A minibinder for photosystem reaction center subunit H

The target was photosystem reaction center subunit H from Natrialbaceae.

Target sequence: MAEVLAKSLTTKSVVGVDGIEFGTVHNITLSPKSGTLHDLVVTPAEKIKSRSIDFETNGEGRLLIPIDRIKVVKDTIIVQ

Starting binder: SPVVEKIEIPANLPLPPGPGKKGIAAMLAEAAKSKLSKKERREARRFARQILRVKERDGMLMEYYQEVLAALKKLQ

Modelled complex:
């Protein structure tokens, strides 16, 4: 069975349900305690820098979007 | 809300093949069988060590810890 590499996610764009582009996928994190996926790490689009968005950012200014807040639709990730 | 430690998955490692605590160990074991470059192996070992540093006895089963440790040894 072919492995799905973490870097394969970086080809996907991230968009809100209202159509606003959040940015592009940088990576994905896991919880070391449970071994489960935790956040999608998103490089924000130039014009949407953390405006009133209720998501945590890391020390490099990337958005941390909990996995339970996203749905993958082909080449796009929808943030609900 | 509670602080939850989170670690980024190295780009050239596979995503966990299944849910739960054993997913990471299976992921690392699969990577150890792969033809990884020196750099990719180093990244995988660093990732495994980060996981092992997070010890919460109530929340991390010893079996899971041991499986990650075994995978780290195979990644030399």
């Amino acid at each position: 069975m072919a492995e799905v590499l973490a870097k394969s996610l970086t080809t996907k764009s991230v968009v809100g349900v209202d159509g606003i582009e959040f940015g592009t996928v940088h990576n994905i994190t896991l919880s070391p305690k449970s071994g489960t996926l935790h956040d999608l790490v998103v490089t924000p689009a130039e014009k949407i820098k953390s405006r009133s968005i209720d998501f945590e950012t890391n020390g490099e200014g990337r958005l941390l979007i909990p996995i339970d807040r996203i749905k993958v639709v082909k080449d796009t990730i929808i943030v609900q | 809300s509670p602080v939850v430690e989170k670690i980024e998955i190295p780009a050239n490692l596979p995503l966990p093949p299944g849910p739960g605590k054993k997913g990471i160990a299976a992921m690392l074991a699969e990577a150890a069988k792969s033809k990884l470059s020196k750099k990719e192996r180093r990244e995988a070992r660093r990732f495994a060590r980060q996981i092992l540093r997070v010890k919460e006895r109530d929340g991390m089963l010893m079996e899971y810890y041991q499986e990650v440790l075994a995978a780290l040894k195979k990644l030399q």

The structures and binding effects described here were computed, and only experiments could confirm them.

The first variant was K6Y+P19L+M60R. Binder K6 lay against target H38 and formed a salt bridge with D39, while P19 had no steady partner and M60 grazed target P32 and K33. Predicted affinity increased, and this variant became the parent, the design from which the next variants were made. Binder Y6 packed against target T29, S31 and H38, L19 reached target L9, I28, L37 and V72, and R60 made no lasting contact. Covering that hydrophobic patch with leucine may have outweighed the lost salt bridge, although no substitution was tested alone.

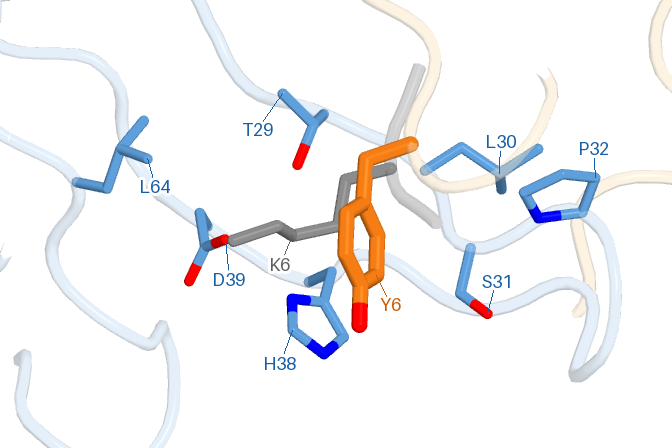
K6Y, with the old side chain in gray, the new one in orange, and target residues including T29, S31, H38 and D39 in blue. Dashes in these pictures mark polar contacts in a single prediction; some don't hold up in repeat predictions, and the text doesn't count them.

Y6V+L15W+I24Y changed the new tyrosine along with binder L15, which touched target A6 and L9, and binder I24, which touched target L30 and G35. Predicted affinity was far lower, and no reliable binding geometry emerged. The larger aromatic rings may have crowded sites that suited aliphatic side chains.

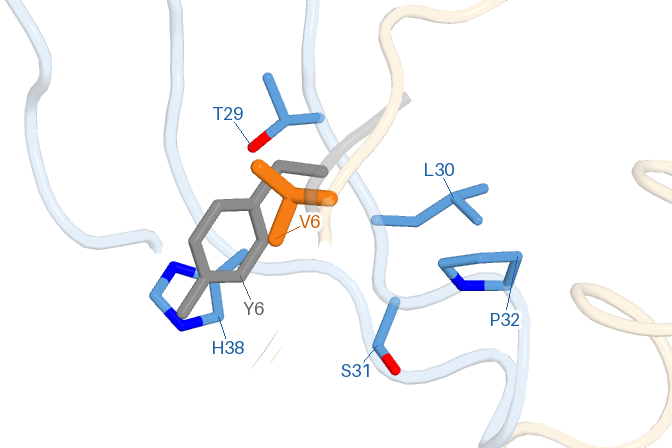
Y6V beside target T29, S31, P32 and H38.

In V4G+L19I+F47Q, the substitutions removed a valine that skimmed target P32, the leucine on the hydrophobic patch, and a phenylalanine resting on target L30. The predicted effect was strongly negative, leaving the binder's position uncertain. Isoleucine branches closer to the backbone than leucine and may have fitted the patch poorly, while glutamine would offer target L30 less nonpolar cover.

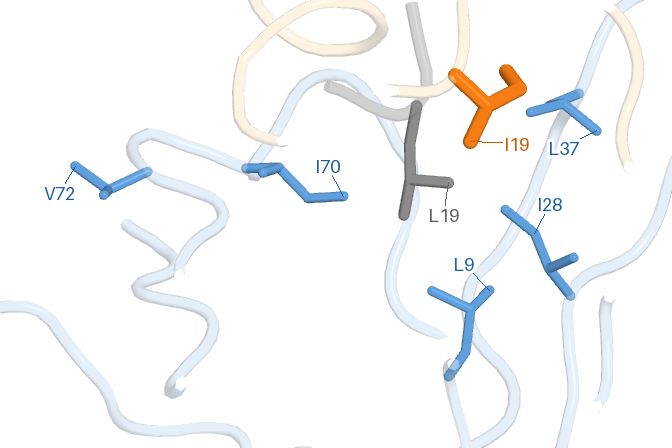
L19I among target L9, I28, L37, I70 and V72.

Y6M+I7P+L13F altered the tyrosine and two binder residues with backbone hydrogen bonds, I7 to target L30 and L13 to target A6. Predicted affinity decreased. The modelled complex was too uncertain to explain why, although losing the broad face of the tyrosine ring was one possibility.

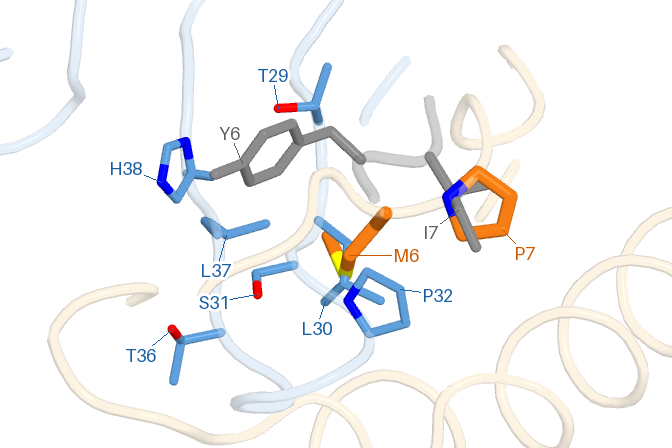
Y6M and I7P, overlaid on the parent's pose, near target T29, L30, P32 and H38.

E5H+L15F+L19Y replaced a glutamate at the edge of target P32 and the two binder leucines that met target L9. The variant had lower predicted affinity and could not be placed with confidence. Rigid rings may have fitted this aliphatic surface less well than leucine, and tyrosine also brought a hydroxyl that would be costly to bury.

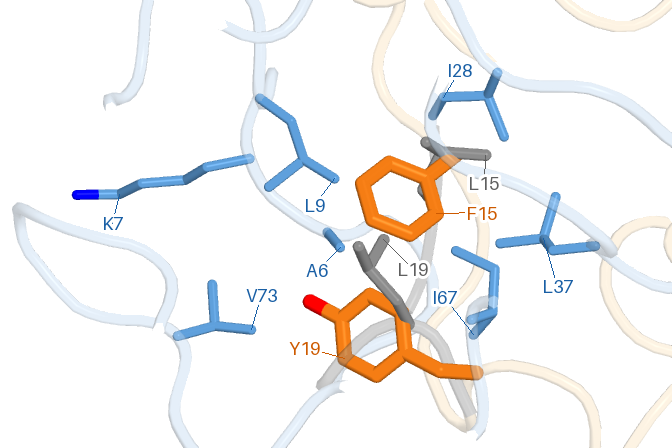
L19Y and L15F with target A6, L9, I28 and L37.

I9A+L13K+V54E followed. Binder I9 had packed against target A6, I28 and L37, L13 had bonded to the backbone of target A6, and V54 had touched target P32. Predicted affinity decreased sharply, with no dependable bound arrangement. Shortening one hydrophobic side chain and putting charges in place of two others probably removed too much nonpolar surface.

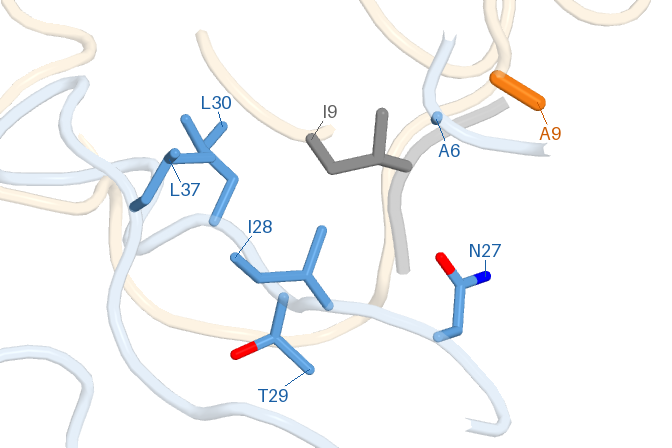
I9A, overlaid on the parent's pose, near target A6, I28 and L37.

I7P+I9V+I51F exchanged three isoleucines: I7 on target P32, I9 beside target I28, and I51, in the binder's second helix, on target L30. The predicted effect was positive, and all three substitutions were carried forward. Binder P7 and V9 kept the backbone hydrogen bonds to the target strand, V9 touched target L30 in place of L37, and F51 spanned target L30 and P32. Binder Y64 lost its hydrogen bond to the target P32 backbone. Proline can still accept a hydrogen bond and may have stiffened the loop, while phenylalanine extended the packing, but their shares could not be separated.

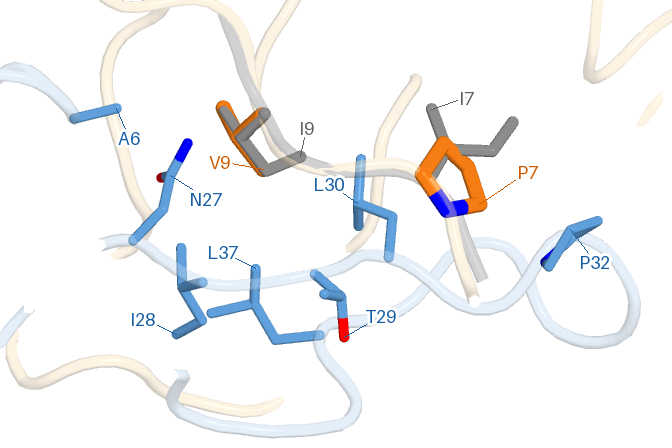
I9V and I7P along target N27, I28, L30 and P32.

In the new parent, binder Y6 covered target T29 through P32 and H38, N12 hydrogen-bonded to target K7, and F51 lay over target L30 and P32. Y6S+N12V+F51Q changed all three. Predicted affinity was much lower, and the binding mode was unresolved. Trading two aromatic contact surfaces for smaller polar groups was a likely cause.

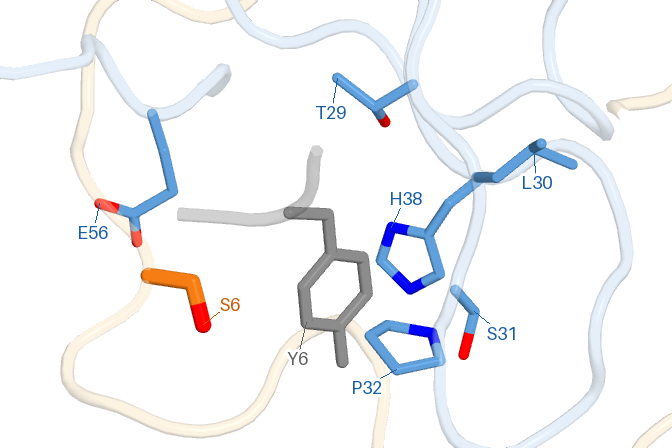
Y6S, superposed on the parent's pose, with target T29, S31, P32 and H38.

A11E+P17L+I24R acted on an alanine bonded to the backbone of target A6 and K7, a proline that brushed target E3, and the isoleucine on target L30 and G35. A large decrease in predicted affinity followed, without a credible bound structure. Both new charges fell at closely packed positions, where shedding water may have been costly.

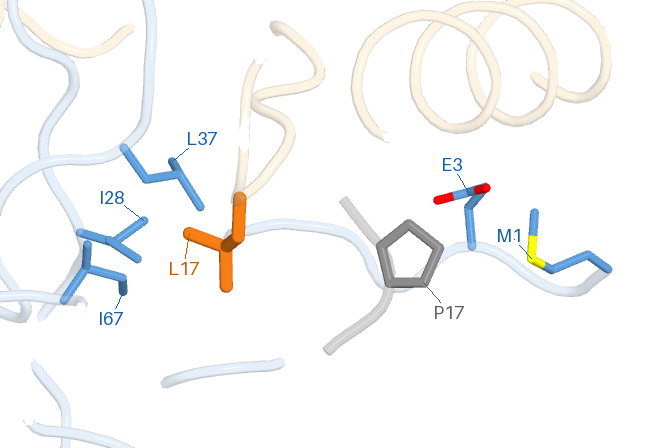
P17L, superposed on the parent's pose, with target M1, E3 and L37.

L13K+L15F+L19Y replaced three loop leucines. Binder L13 bonded to the backbone of target A6, while L15 and L19 shared target L9 and I28. The predicted effect was strongly negative, and the new contacts could not be trusted. The same aromatic pair had now lost with different accompanying substitutions, which suggested that this patch preferred leucine in at least one position.

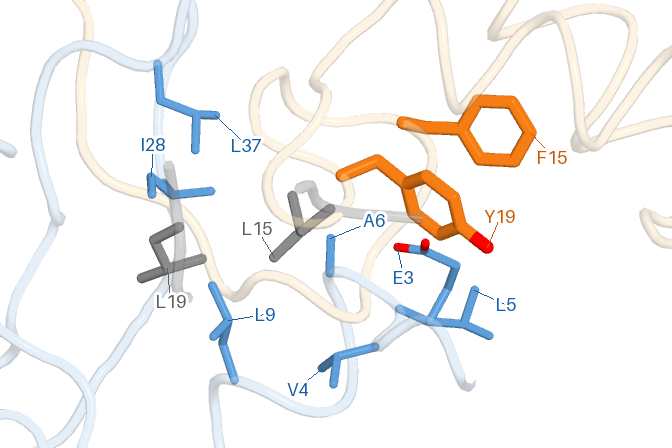
L19Y and L15F, overlaid on the parent's pose, near target L5, A6, L9 and I28.

N12Y+K21D+R60Y involved more peripheral binder residues: N12 bonded to target K7, K21 only approached target T36, and R60 had no regular partner. Predicted affinity was far lower, with no convincing placement of the binder. Loss of the asparagine's hydrogen bond may have contributed, but these sparse contacts did not explain so large a change.

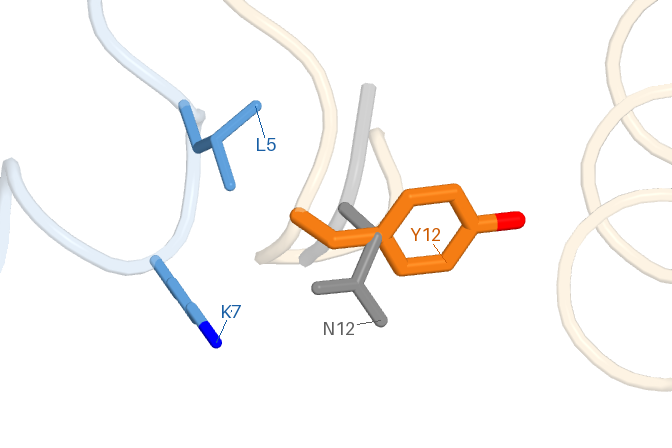
N12Y, overlaid on the parent's pose, beside target L5 and K7.

A11L+G18R+K21L replaced the alanine against target K7 and two residues in marginal contact with target V72 and T36, respectively. Predicted affinity decreased greatly. Binder L11 no longer made the backbone hydrogen bonds to target A6 and K7, N12 lost its bond to target K7, and P14 and L15 lost some packing. Binder R18 found no stable partner, though L21 gained a backbone bond to target S34. The loop appeared to have loosened, perhaps because of the added bulk at position 11 or the loss of glycine's flexibility.

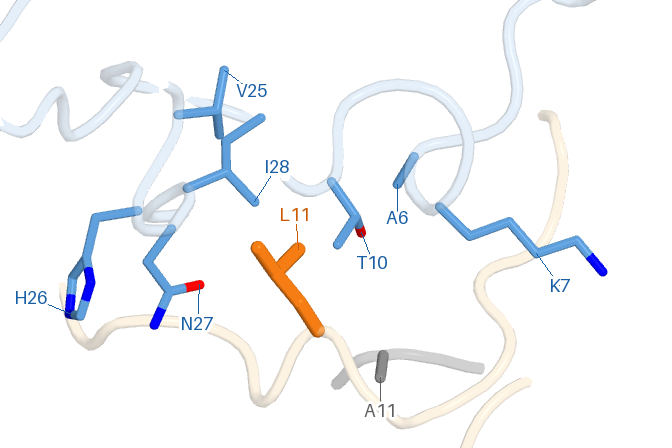
A11L among target A6, K7, T10, H26 and N27.

A11E+F51K+Y64F changed the same alanine, the phenylalanine over target L30 and P32, and a third-helix tyrosine touching target G35. The result was much lower predicted affinity and an ill-defined complex. Lysine was plausibly a poor partner for the nonpolar surface under position 51, although either companion substitution could also have mattered.

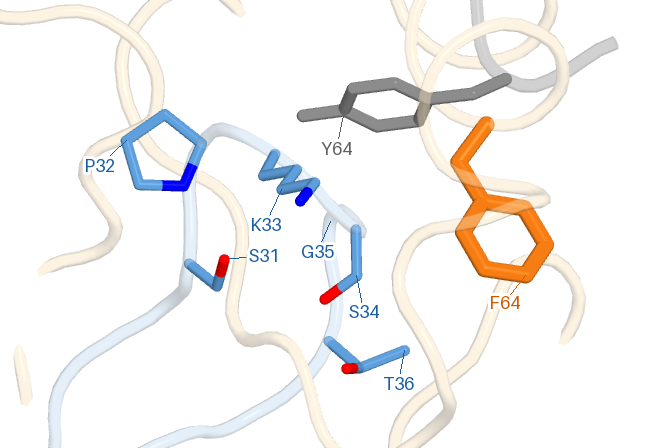
Y64F, superposed on the parent's pose, near target P32, K33, S34 and G35.

E5R+E56D+L61P lay in binder loops at the margin of the interface. Binder E5 grazed target G59, E56 had no steady contact, and L61 grazed target K33. Predicted affinity was far higher, and the variant became the parent. None of the new residues held a contact with the target, so direct interactions did not explain the gain. However, binder M62 now packed against target K33, and Y64 met target P32 and regained the hydrogen bond to its backbone. The substitutions may have settled the loop leading into the third helix.

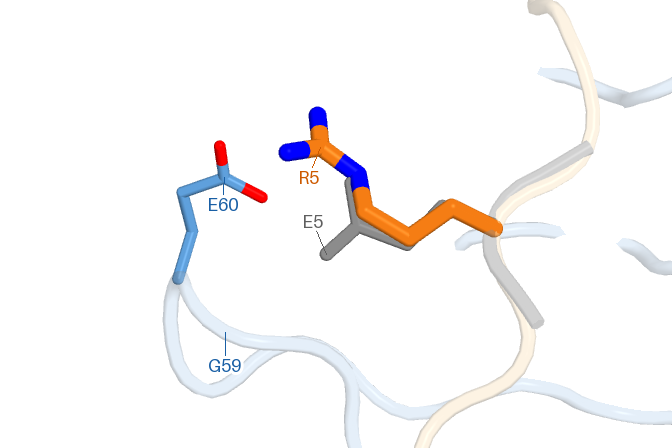
E5R with target G59 and E60.

Y6V+E8Q+N12M replaced the tyrosine spanning target T29 through P32 and H38, a glutamate bonded to target N27, and the asparagine bonded to target K7. The predicted effect was large and negative. Binder Q8 preserved the glutamate's contacts, but V6 reached only target T29, M12 merely brushed target L5, and V9 lost its bond to target N27. Reduced packing and lost hydrogen bonds probably acted together.

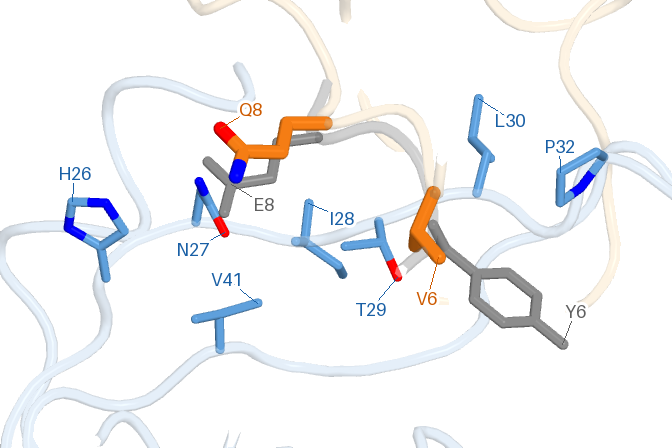
Y6V and E8Q near target N27, T29, P32 and V41.

In M27S+E30D+Y64F, the outgoing residues were binder M27 on target L30, E30 close to the like-charged target E3, and Y64 bonded to the target P32 backbone. Predicted affinity decreased steeply. Neither S27 nor D30 kept a steady target contact, and F64, lacking the hydroxyl, lost the hydrogen bond while lying against target K33, S34 and G35. Any relief of charge repulsion was apparently too small to offset these losses.

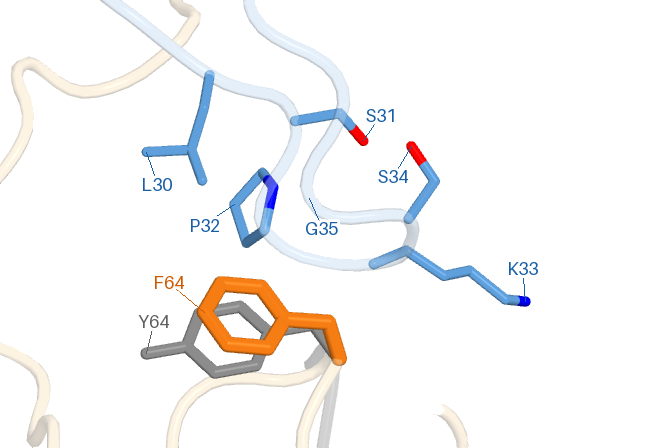
Y64F, with the parent overlaid on the variant's pose, beside target P32, K33, S34 and G35.

V3T+Y6V+A11L changed a valine with no settled contact, the tyrosine over the target strand, and the alanine bonded to the backbone of target A6 and K7. Predicted affinity was lower. Binder T3 remained free, and V6 kept target T29 through S31 but lost P32 and H38. Binder L11 packed against target A6 and K7 but bonded only to K7, while L19 lost target I28 and L37. Valine again seemed too short to replace the ring, and leucine may have shifted the loop.

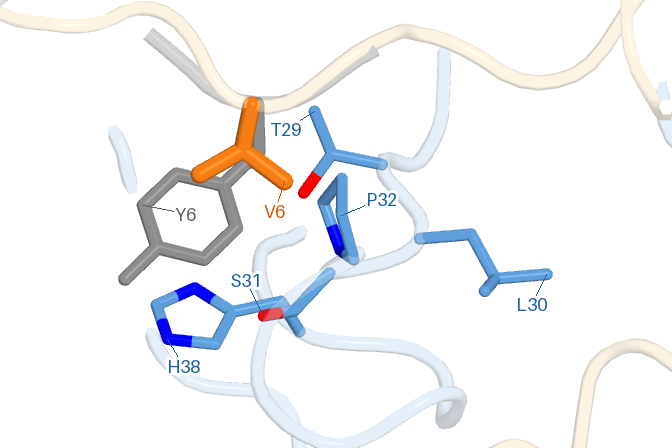
Y6V with target T29, L30, S31, P32 and H38.

Y6E+K22L+M27R replaced that tyrosine, a lysine just reaching target T36, and the methionine on target L30. Predicted affinity decreased substantially, and no clear binding orientation remained. Glutamate and arginine were probably poor substitutes for side chains that had both covered the hydrophobic target L30.

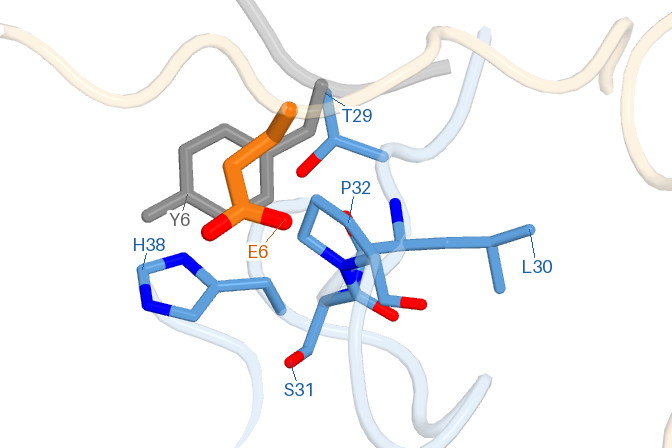
Y6E near target T29, L30, P32 and H38.

P2E+Y6V+V9P altered a proline without a steady partner, the same tyrosine, and binder V9, whose backbone bonded to target N27 and I28. The predicted effect was strongly negative, with no trustworthy model of the contacts. Proline lacks an amide hydrogen and, though tolerated at position 7, may have disrupted backbone pairing at position 9, compounding the loss of the ring.

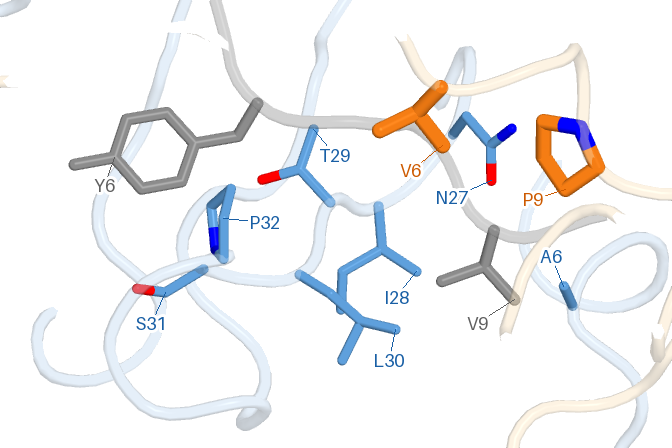
Y6V and V9P, overlaid on the parent's pose, along target N27, I28, T29 and P32.

The best design overall carried E5R+K6Y+I7P+I9V+P19L+I51F+E56D+M60R+L61P. Its predicted affinity was far higher than that of the starting binder, and its interface was modelled with confidence.

Final binder: SPVVRYPEVPANLPLPPGLGKKGIAAMLAEAAKSKLSKKERREARRFARQFLRVKDRDGRPMEYYQEVLAALKKLQ

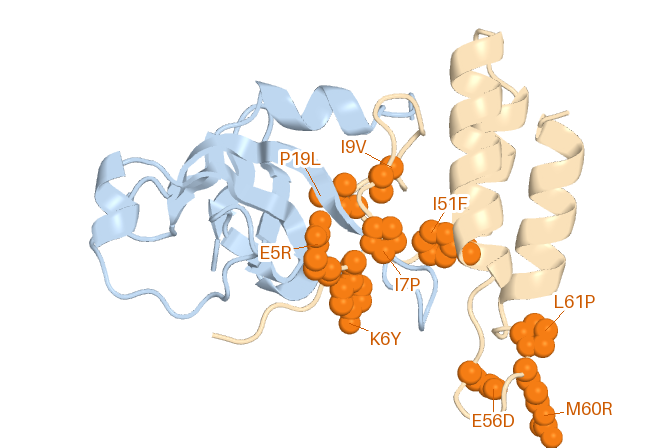
The final complex, with the target in pale blue, the binder in pale orange, and side chains that differ from the start as orange spheres.

The predictions favored a binder loop that followed the target's backbone, with positions 7 and 9 hydrogen-bonded to target L30 and I28, and positions 11, 13 and 15 to target V4, A6 and K7. The preferred loop had tyrosine at 6, proline at 7, valine at 9, a small alanine at 11, and polar side chains at 8 and 12 to meet target N27 and K7. Binder leucines 15 and 19 covered the hydrophobic patch around target I28. Nonpolar binder residues I24, M27, F47, F51 and V54 enclosed target L30 and P32, and binder Y64 supplied a hydrogen bond to the target backbone.

Because substitutions always came in groups, these preferences remained inferences. The predictions argued against smaller or charged replacements for binder Y6, alanine or proline at 9, bulk at 11, loss of asparagine at 12, aromatic rings at 15 and 19, removal of the hydroxyl at 64, and polar or charged side chains over target L30 and P32.